A tryptophan sits on a helix near the end of our target, a ferritin-like Dps family protein from Frankiaceae, offering a broad aromatic face in a neighborhood of glutamates and glutamines. The design facing it is an 89-residue minibinder. Every structure and outcome here is computed, and none has been measured.

Target sequence: MSTVRSPLSDEARTTTGEALQAAVVELIDLSLLAKQLHWNVIGHSFRSVHKQLDEVVDVTRAYTDTLAERSVAIGCNPDGQSHTVTTRSPLRGVESGYLPDEKVVRIMTDLLGETSQHMRAHMATTEKADPVTQDVFINLLQEIEEQHWMFQAMS

Starting binder: SEELRKIDRKVLDMWEDFAKDPKKYAPKFRKLVAERLELLLEDYAETPPDSPTEDKYYKRWIKRDKKFLKMLDKFIDDDDDDDDDKKKS

Computed backbone of the complex, before any changes:
Amino acid sequence: MSTVRSPLSDEARTTTGEALQAAVVELIDLSLLAKQLHWNVIGHSFRSVHKQLDEVVDVTRAYTDTLAERSVAIGCNPDGQSHTVTTRSPLRGVESGYLPDEKVVRIMTDLLGETSQHMRAHMATTEKADPVTQDVFINLLQEIEEQHWMFQAMS
Amino acid sequence: SEELRKIDRKVLDMWEDFAKDPKKYAPKFRKLVAERLELLLEDYAETPPDSPTEDKYYKRWIKRDKKFLKMLDKFIDDDDDDDDDKKKS
């Protein structure tokens, strides 16, 4: 008994749910990576980079919740457990210890670029299956691509 | 709204060009983001969200676009471009 009321066919629900699940996992990981870098950044541009990293954390955490709630609303069950994130995230980890601000900017620029491309793929995948979910990905992409440019402009 | 959806897609389409050459595309992108901000403010004033969650997202989107405009203005000003186009808007 997966749901009482799903507005989607089984095929559309599965397609949409898989995109949502992948995005939830990636955004959780990105929030952790951004916070890791936030704690460990040093250098001349520390204050601006430090503040911008917290904005990435804020955006990714807000949209993790939004995507998970959409997953539930269409009759799916989001899985954000730490084991799942570790196993399924497409993002590479970052180096431990303090990092120069110039390196942190490059790392975050690359991560945001990768996430942007992954979310654009989810936007395309959900277009026919669930345009309401596609709209959520469109909104997320506005934020991710703005953050991507902001880090790119710091380099 | 339908106007917001259309402009959101235009903004997404512009990102690829802007990312490759921000100096060239910043003035056009700024105009597009300013148009979106105006639509967001009009929608919020005319048909205020009836849920706290929707209200929170509208405020986030407005704040995002205001910030983005400031950053685009900073980028354009460093560019020594023709200010005449900006004065007309």

That tryptophan is the target's Trp149. At the start, the binder surrounds it with Trp15 and Phe18 from helix 1 and Phe68, Met71 and Phe75 from helix 3. Farther along, binder Leu12 rests on the target's Ile138, Leu141 and Gln142, while Arg5, Arg60 and Lys67 pair with the target's Asp135, Asp58 and Glu55, respectively. Each round makes one change to the binder and compares the result with the running best.

Round 1 tries Pro22Met, and predicted affinity decreases sharply. Pro22, near the start of helix 2, has no steady contact with the target, and the methionine variant cannot be placed with confidence. Proline restricts the backbone, so it may help set the turn between the binder's first two helices. The proline stays.

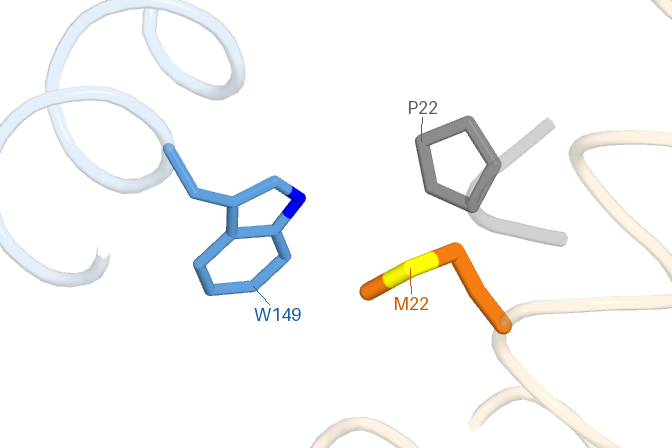
Pro22Met near target Trp149, overlaid on the earlier pose, with the old side chain in gray, the new one in orange and the target in blue. Only one of the repeated predictions is pictured each time, with dashes for its possible hydrogen bonds; the description keeps to bonds found in a majority of the models.

Round 2, Arg60Tyr, scores below the running best. In helix 3, Arg60 forms a salt bridge with the target's Asp58 and lies against Glu143. Tyrosine brings no positive charge to these acids, a plausible reason for the drop, though the variant's pose is too uncertain to confirm it. Arginine remains.

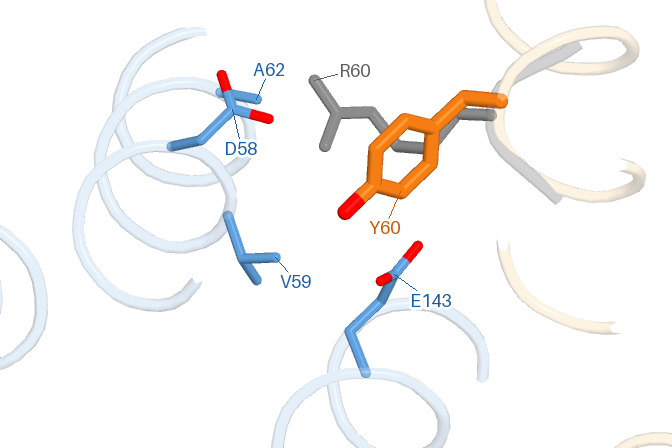
Arg60Tyr overlaid on the earlier pose, beside target Asp58, Val59, Ala62 and Glu143.

With Phe18Ala in round 3, computed binding goes up. The helix 1 phenylalanine rests on the target's Trp149, which alanine only grazes. However, binder Pro22 and Leu72 now reach that tryptophan, and Arg60 adds a salt bridge to Glu143. Removing the ring seems to let the binder settle differently, and Ala18 is carried forward.

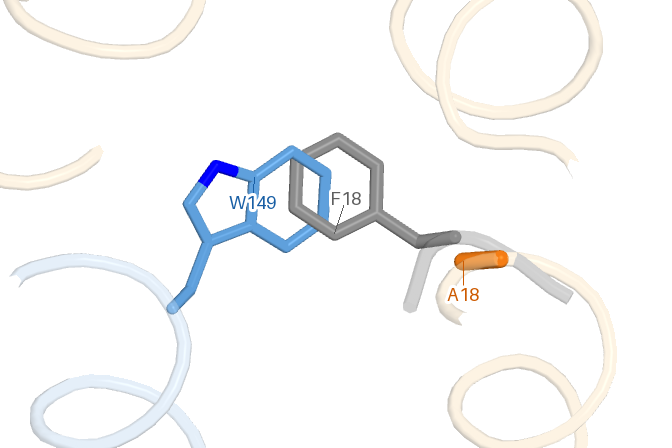
Phe18Ala next to target Trp149.

Round 4 brings Ala19Leu, which ranks better. Ala19 makes no lasting contact, whereas leucine extends from helix 1 onto the target's His148 and Trp149, and its backbone hydrogen-bonds to Gln152. Binder Ala26 also meets Trp149. A branched hydrocarbon is a natural partner for flat rings, and the added coverage probably explains the gain. Leu19 joins the running best.

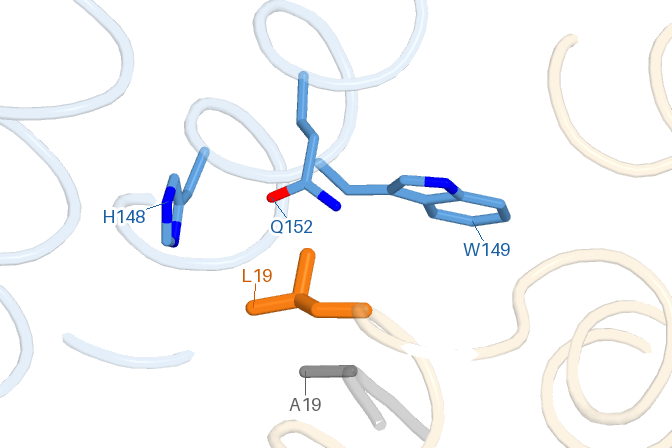
Ala19Leu with target His148, Trp149 and Gln152.

Round 5 puts the ring back with Ala18Phe, and the change is computed to be unfavorable. Phe18 returns to the target's Trp149, and hydrogen bonds appear from binder Trp15 to Gln142 and from Trp61 to Asn139, along with a salt bridge from Arg9 to Glu127. But binder Asp8 and Leu12 lose their hold on Gln142, including Asp8's backbone hydrogen bond. The trade apparently costs more than it returns, so Ala18 stays.

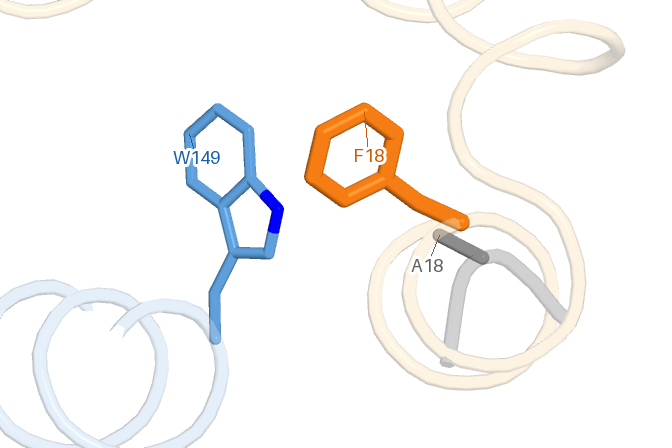
Ala18Phe beside target Trp149.

In round 6, Met71Arg increases predicted affinity. Met71, in helix 3, lies against the target's Met150. Arginine keeps that contact and adds a salt bridge to Glu55, while binder Ala26 slips off Trp149. A long carbon stem with a charged tip looks well suited to a spot where a greasy residue borders an acid. Arg71 is kept.

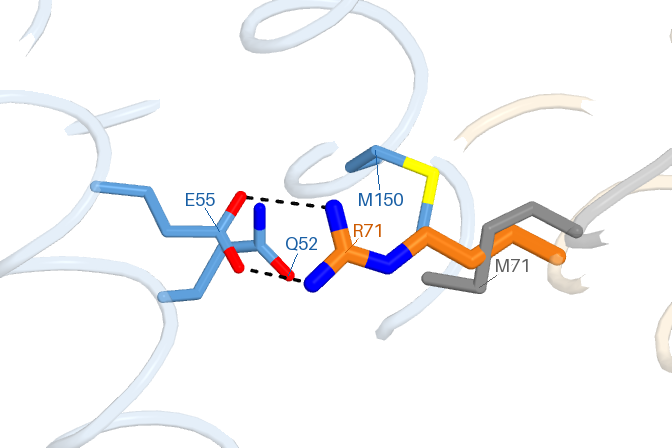
Met71Arg among target Gln52, Glu55 and Met150.

Glu16Val, in round 7, ranks worse. Neither side chain does much at the interface: the helix 1 glutamate has no stable partner, and valine merely brushes the target's Arg120. Binder Arg9 gains contact with Ile138, but Asp8 stops nestling against Gln142 and Trp15 loses a hydrogen bond to Glu145. Any cost seems to be indirect, and Glu16 is retained.

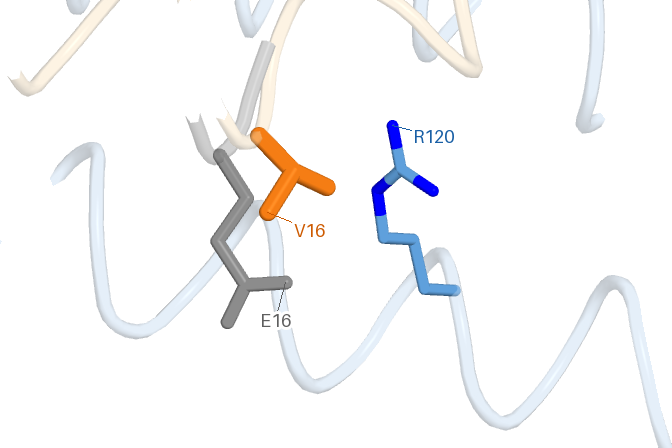
Glu16Val near target Arg120.

Round 8 returns to Ala18Phe, and it scores above the running best. As in round 5, the ring covers the target's Trp149, binder Trp15 hydrogen-bonds to Gln142, and Asp8 and Leu12 no longer press on that glutamine. This time Asp8's backbone hydrogen bond survives, and binder Arg64 gains a hydrogen bond to Asn139 and contact with Gln142, although Trp15 lets go of Glu145. The only sequence difference from round 5 is Arg71, which suggests that the ring's value depends on the rest of the interface. Phe18 is carried forward.

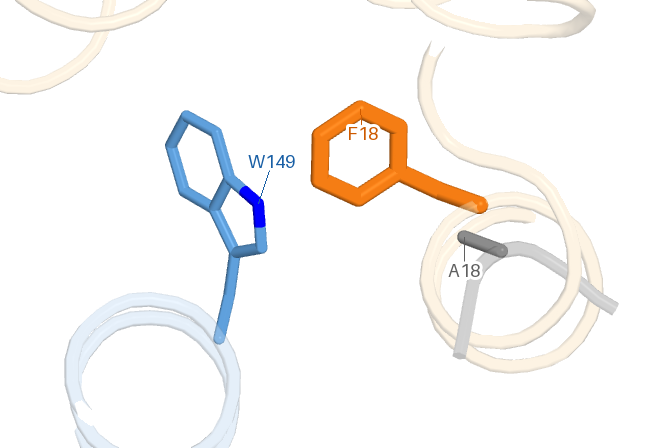
Ala18Phe and target Trp149, in the binder carrying Arg71.

Round 9 reverses a charge with Arg71Glu, and computed binding goes down steeply. In the running best, Arg71 bridges to the target's Glu55 and Glu146 while lying across Trp149 and Met150. Glutamate holds none of these contacts, and binder Leu19 comes off His148 as well. Repulsion between acids is the likely cause, so Arg71 stands.

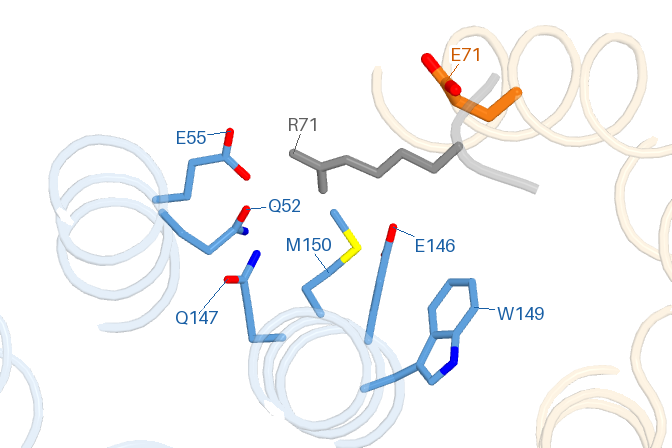
Arg71Glu with target Glu55, Glu146, Trp149 and Met150.

Arg64Met, in round 10, ranks far worse. Methionine fits against the target's Gln142 and Glu143 as the helix 3 arginine does, but lacks its hydrogen bond to Asn139. Binder Trp61 picks up a bond to that asparagine, while Asp8 loses its bond to Gln142 and Leu12 no longer leans on Arg120. Filling the space appears insufficient here without a polar, positive tip. Arg64 is left in place.

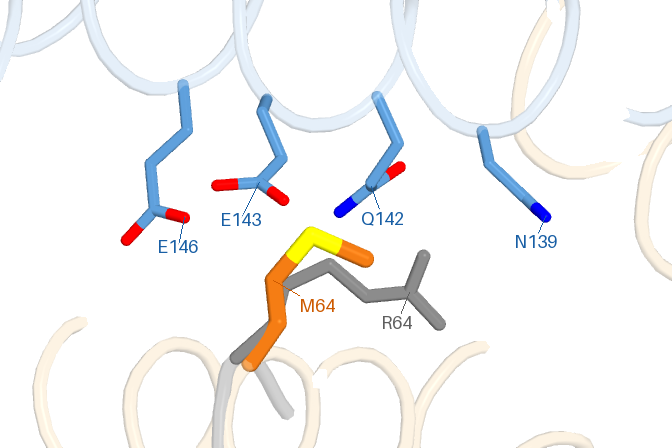
Arg64Met facing target Asn139, Gln142, Glu143 and Glu146.

Round 11 tests Arg71Trp, which is computed to be strongly unfavorable. The variant has no reliable pose, so its contacts cannot be read. Tryptophan cannot replace the salt bridges to the target's Glu55 and Glu146, and its rigid bulk may fit poorly where flexible methionine and arginine both find room. The running best keeps Arg71.

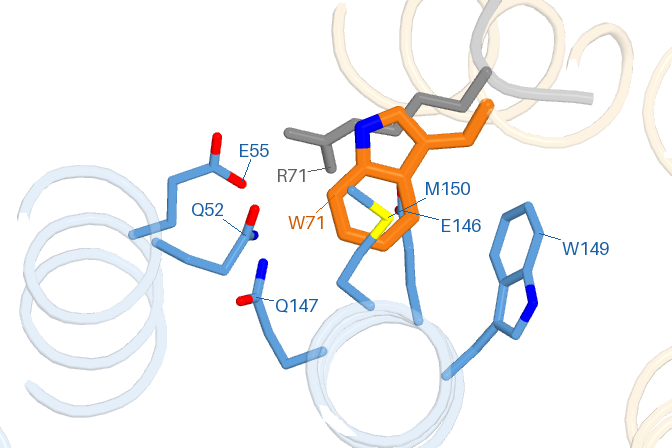
Arg71Trp overlaid on the earlier pose, near target Glu55, Glu146, Trp149 and Met150.

With Leu72Phe in round 12, predicted affinity decreases. Both side chains reach from helix 3 to the target's Trp149, so the larger ring finds no new partner, and binder Asp8 loses touch with Ile138 at the other end of the site. Crowding is possible, but the contacts give no clear explanation. Leu72 stays.

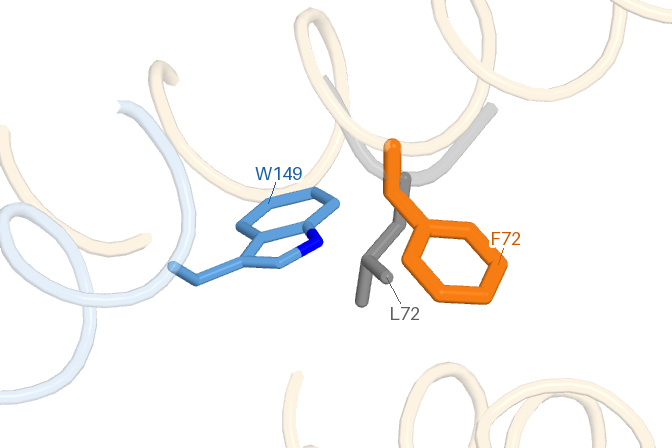
Leu72Phe against target Trp149.

Round 13, Lys67Arg, is computed to be favorable. This helix 3 position keeps its charge but switches partners: lysine pairs with the target's Glu55, whereas arginine pairs with Glu143 and Glu146. Its broad guanidinium group can span neighboring carboxylates, and binder Arg71 already attends to Glu55, so the positive charges are perhaps better distributed. Arg67 enters the running best.

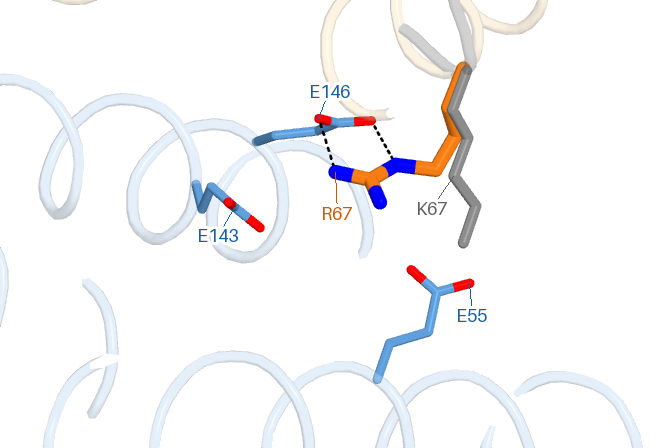
Lys67Arg among target Glu55, Glu143 and Glu146.

Trp61Asn, in round 14, scores about level with the running best. The helix 3 tryptophan rests on the target's Asn139, and asparagine hydrogen-bonds to it instead. Elsewhere, binder Trp15 loses contact with Trp149, and Tyr57 with Thr66. The new bond may offset those losses, but with no net gain Trp61 remains.

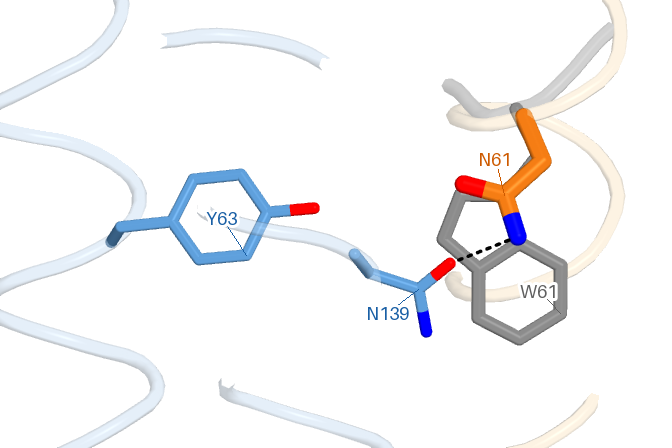
Trp61Asn beside target Tyr63 and Asn139.

Round 15 revisits Glu16Val, and computed binding is essentially unchanged. Valine again only skims the target's Arg120, where glutamate has no steady contact, and binder Asp8 loses its backbone hydrogen bond to Gln142. The contacts do not show why the penalty of round 7 disappears. Valine helps in neither setting, and Glu16 stays.

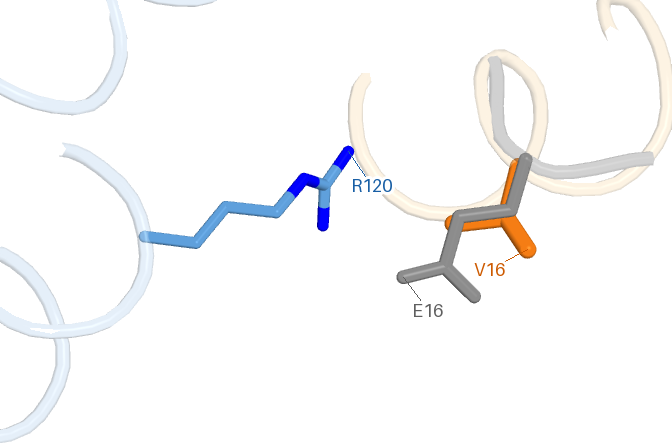
Glu16Val near target Arg120, in the binder carrying Phe18 and Arg67.

In round 16, Arg5His ranks about the same. Arg5, early in helix 1, hydrogen-bonds to the target's Gln134 and forms a salt bridge with Asp135. Histidine makes only glancing contact with those residues and Ile138. Polar links at the edge of an interface compete with water, which may be why these seem dispensable. The arginine is retained.

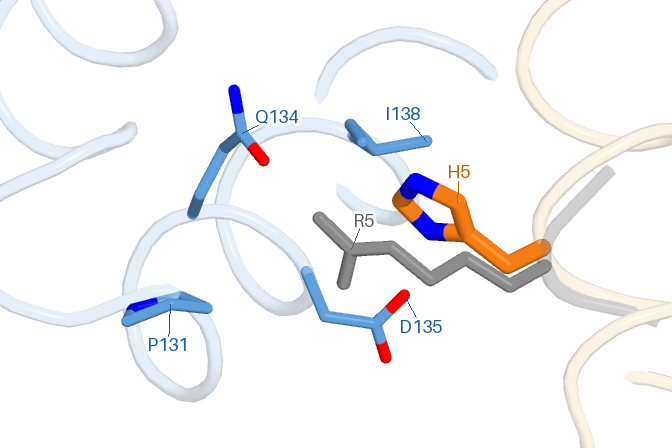
Arg5His with target Pro131, Gln134, Asp135 and Ile138.

Round 17 introduces Asp8Pro, and computed binding goes down. Asp8 makes a backbone hydrogen bond with the target's Gln142, while proline lies against Ile138 instead. Binder Val11 gains contact with Gln142, and Leu12 stops resting on Arg120. Since the same bond is lost harmlessly in round 15, proline's tendency to distort a helix may be the larger problem. Asp8 is kept.

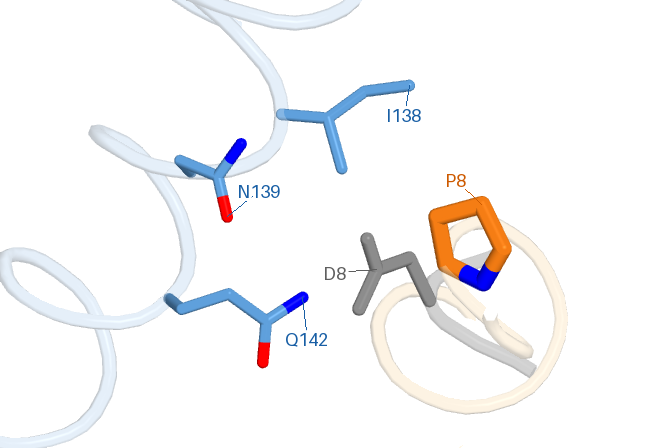
Asp8Pro near target Ile138, Asn139 and Gln142.

The best design overall is the one from round 13. It differs from the start by Ala19Leu, Lys67Arg and Met71Arg, with Phe18 removed and later restored. It ranks far better than the starting binder, and its interface is predicted with confidence.

Final binder: SEELRKIDRKVLDMWEDFLKDPKKYAPKFRKLVAERLELLLEDYAETPPDSPTEDKYYKRWIKRDKRFLKRLDKFIDDDDDDDDDKKKS

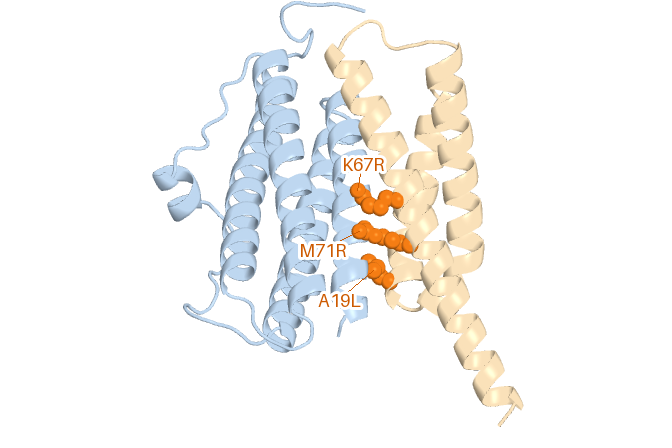
The whole final complex, with the target in pale blue, the binder in pale orange and the side chains that differ from the start as orange spheres.

For this target, the predictions favor a hydrophobic cradle around Trp149, built from binder Trp15, Phe18, Leu19, Phe68, Leu72 and Phe75. Leucine is preferred to alanine at 19, where it also covers the target's His148, and to phenylalanine at 72, while the ring at 18 helps only in some settings. Binder Leu12 supplies a second greasy patch against Met123, Ile138 and Leu141, though it is never varied.

Beside the cradle, the predictions favor a row of arginines on helix 3. Binder Arg60 pairs with the target's Asp58 and Glu143, Arg64 hydrogen-bonds to Asn139, Arg67 spans Glu143 and Glu146, and Arg71 reaches Glu55 and Glu146 while covering Trp149 and Met150. Binder positions 5 and 61 look more forgiving. The changes computed to be worth avoiding are those that neutralize or reverse the charges in the arginine row, put proline at position 8 within helix 1, or trade away the proline at 22.